Designing a minibinder for a bacterial IS200-like transposase domain

This site on a bacterial transposase IS200-like domain-containing protein poses a mixed chemical problem. Hydrophobic side chains spread across several strands and a helix, with histidines and charges of both signs among them. A binder has to cover the oily surface while accommodating its polar neighbours.

Target sequence: MGRYPRIEYNGGMYHVISRGNNREHILKESSDKQYFIDQVKEFKNPFGLKIFGYVLMDNHYHFLLQTTNKPLHTIMHQLNNRYSKYFNKKYLRSGHVFEGRYKAILVLDERYLLKT

Starting binder, 65 residues: QSILKKELKRKIKKLKKLKEELKKKGVKGFMKFLPEGVSSKFMTKAMIRFVDSQIKDLEEELKNQ

In silico complex, binder last:
């Protein structure tokens, strides 16, 4: 059964994962991870983004998050674009950094929790 | 109090009870599977933070009624 990122439903917690193209290391150094997180923090207030946990690996990342204002695809587009520009400039690359579309899975539905 | 205020209080009470259950039992009482690369401890902390966030939002809404 296929999952698709339908994140226009507010009130749920989603697990979001994105990975480097061809399993490439895209968060190579501590400074790369720090830059990435700093960009995510800039989106919290303008986009109504709430973060409940994250894991940054060398070749992929996970977020546990809720969106309230902007669609997740808009947030992810801007985030991955900013990081791709940083990464390509730093490591003298061009082209895509991230493999295709990110994955987003509904983990916890606030409406379900309050039903009973 | 209005019907809306009573419903907000009921929701807050339910969420506080859920938070206590998460603290006692972790996510294994609530989820059959964990996402790949996510530990039970990590997911439990994230779920507690989520429930706390919902409680805070409802408490603020209640104050504005």
């Amino acid at each position: 059964m296929g999952r698709y990122p339908r994140i226009e439903y507010n009130g749920g917690m989603y697990h979001v994962i994105s990975r480097g193209n061809n399993r490439e290391h895209i968060l190579k150094e501590s400074s790369d991870k720090q830059y990435f997180i700093d960009q995510v923090k800039e989106f919290k207030n303008p986009f109504g983004l709430k973060i409940f946990g994250y894991v940054l690996m060398d070749n992929h990342y996970h977020f546990l998050l809720q969106t309230t204002n902007k669609p997740l695809h808009t947030i992810m587009h801007q985030l991955n674009n900013r990081y791709s520009k940083y990464f390509n400039k730093k490591y003298l690359r061009s082209g895509h950094v991230f493999e295709g579309r990110y994955k987003a899975i509904l983990v916890l539905d606030e409406r379900y929790l309050l039903k009973t | 109090q209005s019907i809306l205020k009573k419903e907000l209080k009921r929701k807050i009470k339910k969420l506080k009870k859920l938070k206590e259950e998460l603290k006692k039992k972790g996510v294994k009482g609530f989820m059959k599977f964990l996402p790949e690369g996510v530990s039970s401890k990590f997911m439990t902390k994230a779920m507690i933070r989520f429930v706390d966030s919902q409680i805070k939002d409802l408490e603020e809404e209640l104050k504005n009624q």

The binder's first helix lies against target L113 and L114, its loop against H15 and V107, and its second helix across the strands bearing K50, F52 and L64. All structures here are computed, and each substitution's effect is inferred from them rather than measured. Each candidate is made from, and compared with, the incumbent, the best design so far.

1. Problem: Is the K14->E/S53->E candidate predicted to bind more strongly? Solution: No, far more weakly, so the starting design stays. Binder S53, in the second helix, hydrogen-bonds to target K50 and rests on F52, while K14, in the first helix, grazes target L114 to T116. The candidate cannot be placed reliably. Glutamate may crowd serine's niche, but neither substitution is tested alone.

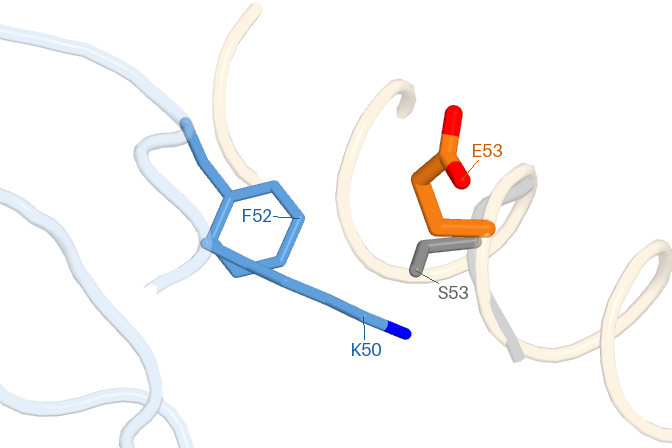
S53->E beside target K50 and F52, overlaid on the earlier pose, with the old side chain gray, the new one orange and target residues blue. These views use one predicted model apiece and draw its polar contacts as dashes; only those that persist from model to model count as bonds in the text.

2. Problem: Determine whether Q54->R retains, exceeds or falls short of the incumbent's predicted binding. Solution: It exceeds it and is carried forward. In the second helix, glutamine only brushes target Q66 and E110. Arginine, longer and positively charged, lies against E110 and forms a salt bridge, the likely source of the gain. Binder K14 also gains packing and a hydrogen bond to the backbone of target L114, and binder A46 meets target M13.

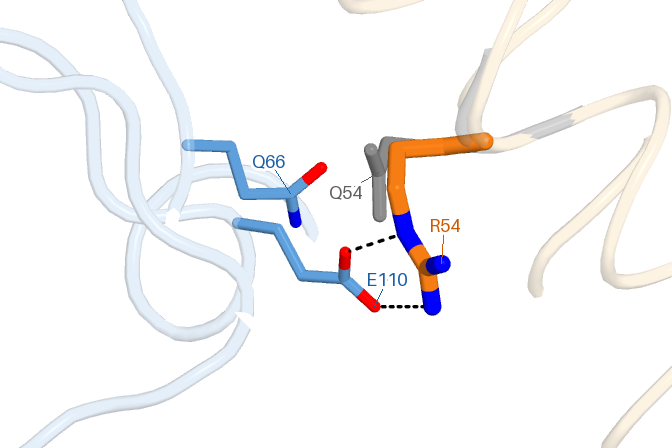
Q54->R with target Q66 and E110.

3. Problem: What is the verdict on F42->Y/F50->E/R54->E? Solution: Unfavourable, with far weaker predicted binding. In the second helix, F42 covers target G53 to V55 and L64, F50 sits among target M13, F52 and L108, and R54 pairs with target E110. No dependable pose emerges. Charging a hydrophobic contact and reversing a salt-bridge partner could both be costly, and tyrosine's share is unknown.

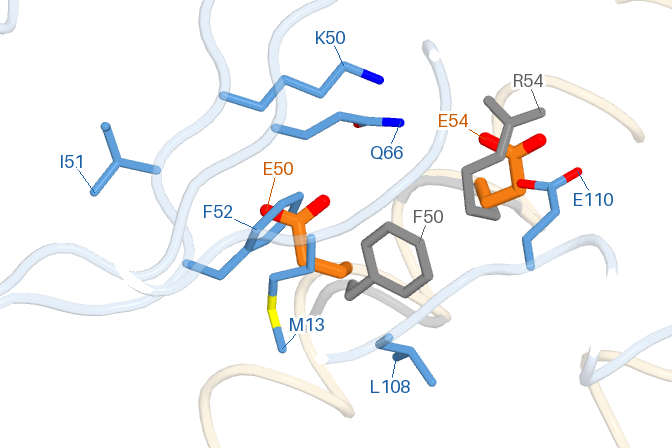
F50->E/R54->E overlaid on the earlier pose, near target M13, F52, L108 and E110.

4. Problem: Is E36->D predicted to strengthen binding? Solution: No, it appears comparable, and the incumbent stays. Either acid at this loop position only skims target H15 and H62, so shortening the side chain probably has little to disturb.

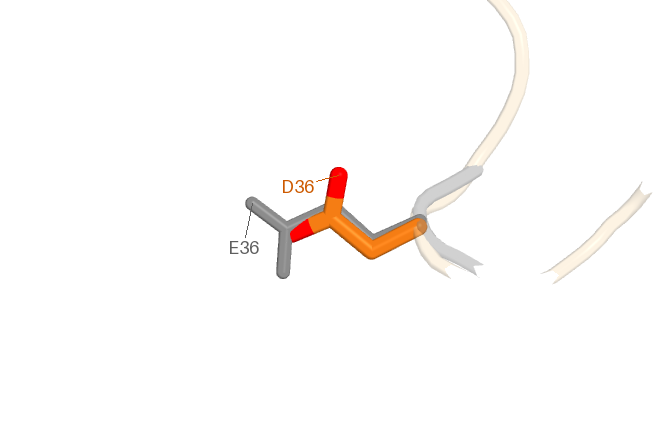
E36->D, with no target residue near enough to draw.

5. Problem: Determine how K14->F/F42->Y/F50->V compares with the incumbent. Solution: Its predicted binding falls far short. The substitutions alter the lysine at target L114, the ring over target G53 to V55 and the ring beside target F52 and L108, and the binder has no trustworthy placement. Valine may be too small to fill the space of binder F50, though the effects cannot be separated.

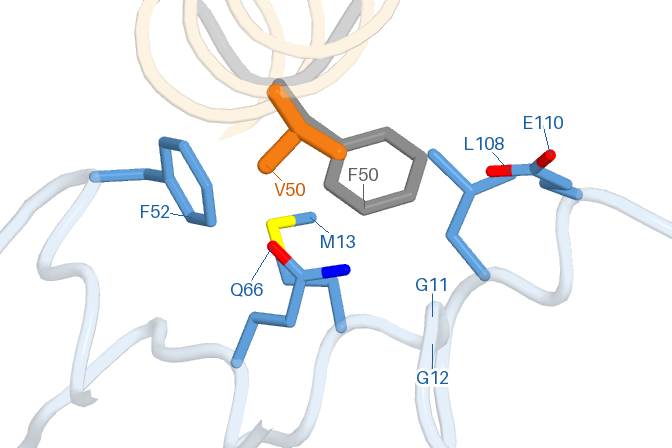
F50->V overlaid on the earlier pose, near target G12, M13, F52 and L108.

6. Problem: What is the verdict on M47->W? Solution: Unfavourable, as modelled binding is much weaker. This second-helix methionine rests against target L108, whereas the tryptophan candidate finds no reliable pose. A rigid double ring may not fit where a slender, flexible chain does.

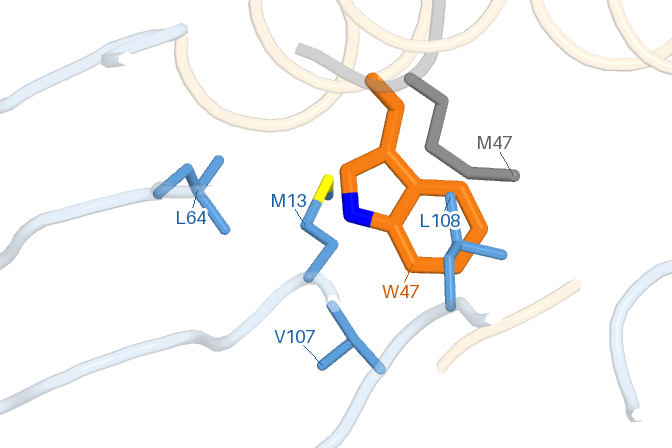
M47->W with target M13, L64, V107 and L108.

7. Problem: Is the S53->H candidate predicted to bind more strongly? Solution: No, far more weakly. Histidine lies against target K50 and F52 but lacks serine's hydrogen bond to K50. Binder K14 also loses its bond to the target L114 backbone, and binder F50 leaves target G11. The position seems to suit a small hydrogen-bonding group.

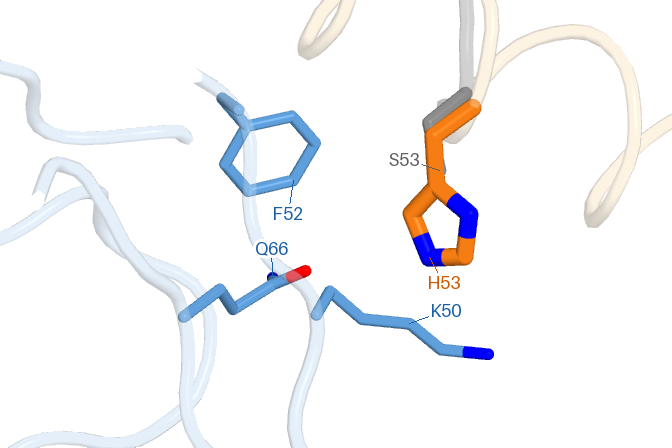
S53->H with target K50, F52 and Q66.

8. Problem: Determine whether F50->K retains, exceeds or falls short of the incumbent's predicted binding. Solution: It falls far short. Phenylalanine spans target G11 to M13, F52, L108 and E110, and with lysine the binder's placement becomes uncertain. Although target E110 offers an opposite charge, this patch apparently needs a broad hydrophobic side chain, consistent with the candidates carrying glutamate or valine here.

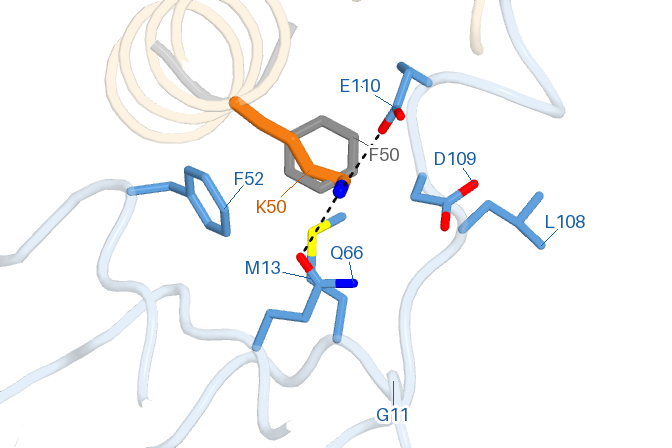
F50->K with target M13, F52, L108 and E110.

9. Problem: What is the verdict on F42->A? Solution: Unfavourable, with a large drop in expected binding. Alanine removes the ring that covers target G53, Y54, V55 and L64, and no convincing pose remains. A methyl group probably supplies too little hydrophobic bulk at this point in the second helix.

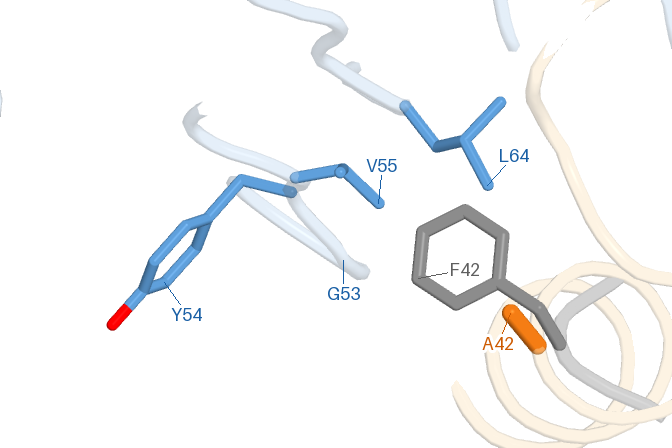
F42->A with target G53, Y54, V55 and L64.

10. Problem: Is E36->L predicted to strengthen binding? Solution: No, it appears about the same, so E36 stays. Leucine grazes target I17 as well as H15 and H62, without settling against any of them. Charge seems to matter little at this peripheral loop position.

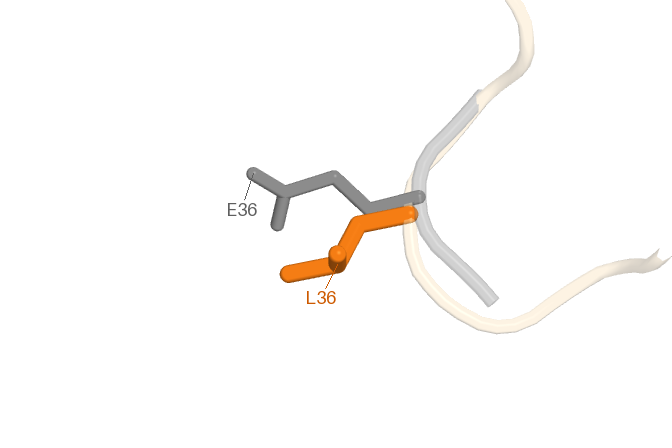
E36->L, with no target residue close enough to show.

11. Problem: Determine how K11->Y/S53->Q compares with the incumbent. Solution: Its computed binding falls far short. Binder K11, in the first helix, leans on target L114, and binder S53 bonds to target K50. The candidate has no dependable pose. Enlarging S53 is a plausible cause, given the histidine result, but tyrosine may contribute.

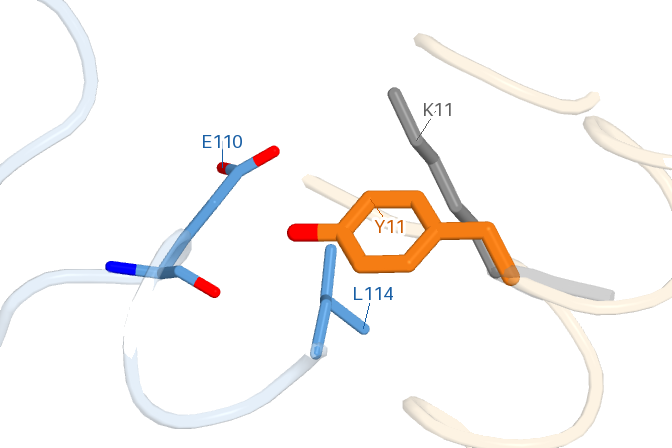
K11->Y overlaid on the earlier pose, near target E110 and L114.

12. Problem: What is the verdict on R54->L? Solution: Unfavourable, with far weaker predicted binding. Leucine cannot keep arginine's salt bridge to target E110. The binder adopts a different pose, in which L54 meets target V55 and H62, suggesting that the charge pair helps set the second helix in place.

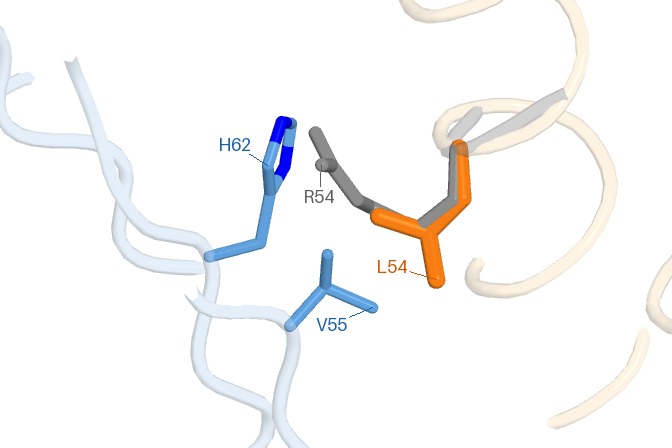
R54->L near target V55 and H62, with the old binder overlaid on the new pose.

13. Problem: Is the M31->I/D57->Q candidate predicted to bind more strongly? Solution: No, much more weakly. In the loop, isoleucine only brushes target V107, against which methionine sits snugly. In the second helix, neutral glutamine gives up aspartate's salt bridge to target K50. Either loss could matter, and a new contact between binder M43 and target V107 evidently does not compensate.

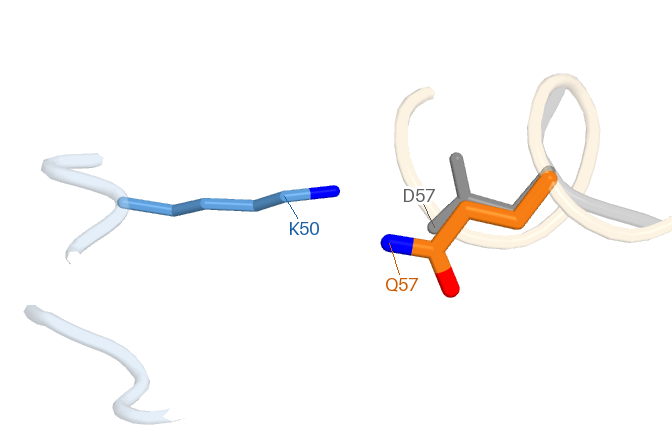
D57->Q with target K50.

14. Problem: Determine whether L15->T/R49->K retains, exceeds or falls short of the incumbent's predicted binding. Solution: It falls far short. In the first helix, threonine scarcely reaches leucine's partner, target L114, and binder K14 loses its hold there too. In the second helix, lysine still touches target F52 but lacks arginine's hydrogen bond to its backbone. Either helix could account for the decline.

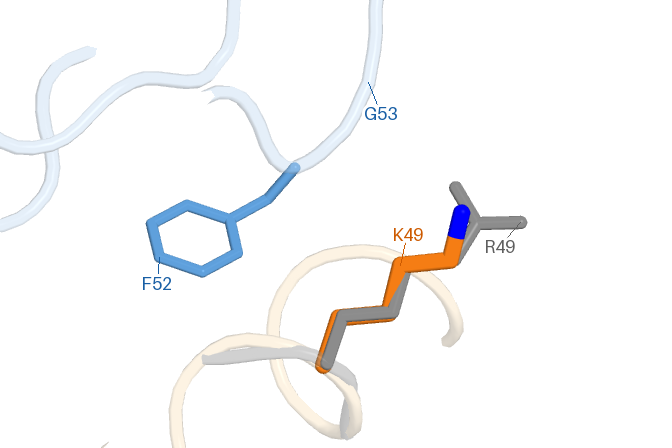
R49->K with target F52 and G53.

15. Problem: What is the verdict on P35->I? Solution: Unfavourable, as computed binding is far weaker. Isoleucine keeps proline's contact with target H15 and adds I17 and I105. Further contacts form elsewhere, although binder A46 leaves target M13. The contacts do not explain the result; perhaps proline's rigidity helps shape the loop.

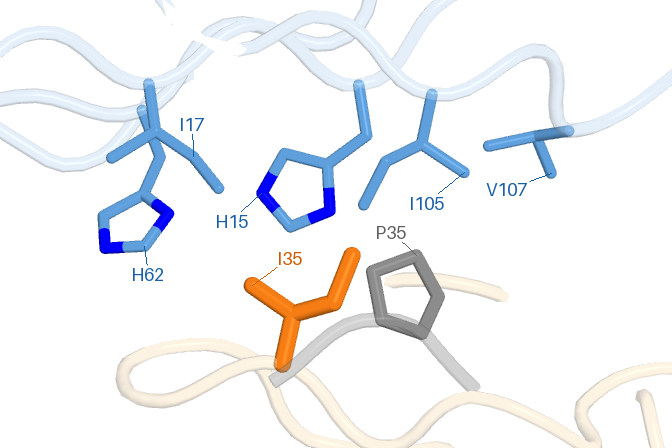
P35->I with target H15, I17, H62, I105 and V107.

16. Problem: Is the E21->I/F42->L candidate predicted to bind more strongly? Solution: Yes, and it becomes the incumbent. Position 21, in the first helix, has no persistent target contact before or after. Leucine at 42 keeps target L64 but releases G53 to V55, so the contacts do not account for the gain, and neither substitution can claim it alone. Set beside alanine, leucine suggests that position 42 needs some hydrophobic bulk but not necessarily a ring.

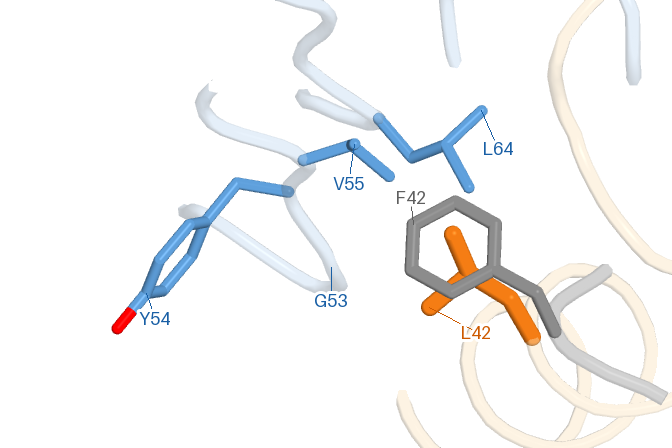
F42->L with target G53, Y54, V55 and L64.

17. Problem: Determine how L18->I compares with the incumbent. Solution: It exceeds the incumbent's predicted binding and is kept. Both isomers rest on target L113 from the first helix, and binder F50 loses a contact with target Q66. Isoleucine's branching may fit better, but the contacts offer no clear explanation.

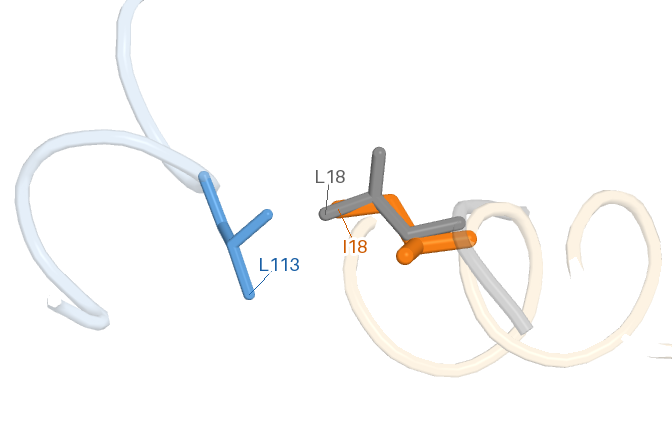
L18->I with target L113.

18. Problem: What is the verdict on K11->R? Solution: Unfavourable, with weaker predicted binding, so lysine stays. Both side chains are positive and both lie against target L114. The unchanged contact leaves the decline unexplained, though arginine's broader tip may be harder to accommodate.

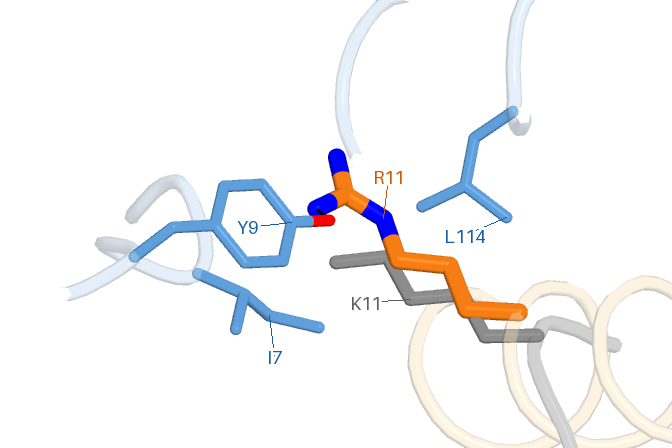
K11->R with target I7, Y9 and L114.

19. Problem: Is the I3->F/F33->E/V38->I candidate predicted to bind more strongly? Solution: Yes, and all three substitutions are kept. Positions 3, in the first helix, and 33, in the loop, make no lasting target contact in either form. At loop position 38, isoleucine extends valine's contact with target H15 to H62 and L64. Binder F50 gains target L113, while binder L42 lets go of target L64. Fuller loop packing is a plausible cause, but it is not tested alone.

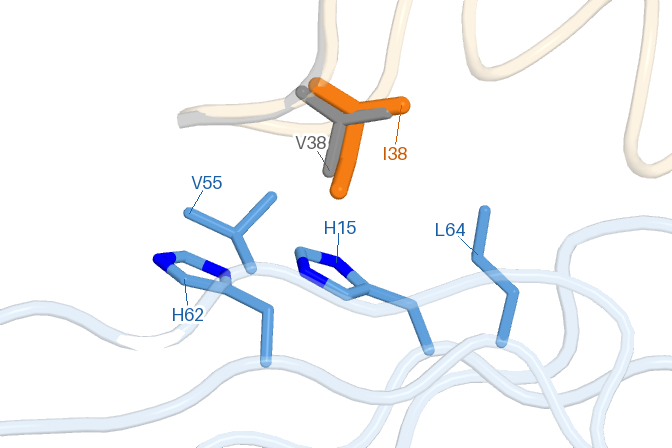
V38->I with target H15, V55, H62 and L64.

The best design overall is candidate 19, which carries I3->F/L18->I/E21->I/F33->E/V38->I/F42->L/Q54->R. Its predicted binding is far stronger than that of the starting design, and its interface is modelled with confidence.

Final sequence: QSFLKKELKRKIKKLKKIKEILKKKGVKGFMKELPEGISSKLMTKAMIRFVDSRIKDLEEELKNQ

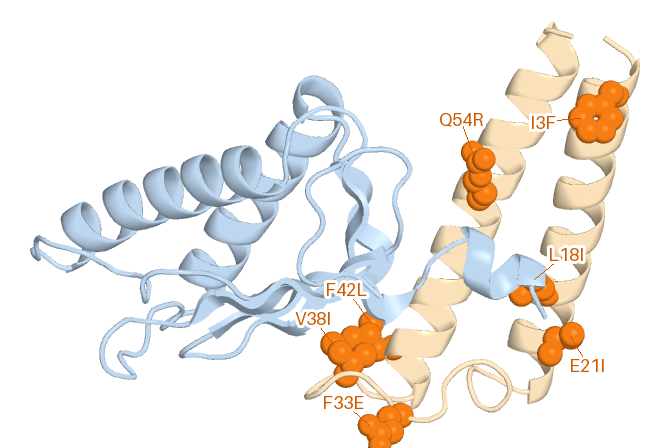
The final complex, with the target pale blue, the binder pale orange and side chains that differ from the start as orange spheres.

For this target, the predictions favour a hydrophobic centre bordered by matched polar groups. On the binder's second helix, a broad aromatic side chain at 50 covers target M13, F52, L108 and L113, supported by binder M43, A46 and a flexible M47. Around it, arginine at 54 pairs with target E110, a small serine at 53 and aspartate at 57 engage target K50, and arginine at 49 bonds to the target F52 backbone. The evidence for positions 49 and 57 comes only from combined substitutions.

On the first helix, the favoured arrangement sets lysines at 11 and 14 and aliphatic residues at 15 and 18 against target L113 and L114, with isoleucine preferred at 18. In the loop, binder M31, P35 and I38 together cover target V107, H15, H62 and L64. Position 42 accepts leucine or phenylalanine, and position 36 tolerates an acid or leucine. The predictions argue against charge at 50, larger residues at 53, tryptophan at 47, alanine at 42, leucine at 54, isoleucine at 35 and, less strongly, arginine at 11.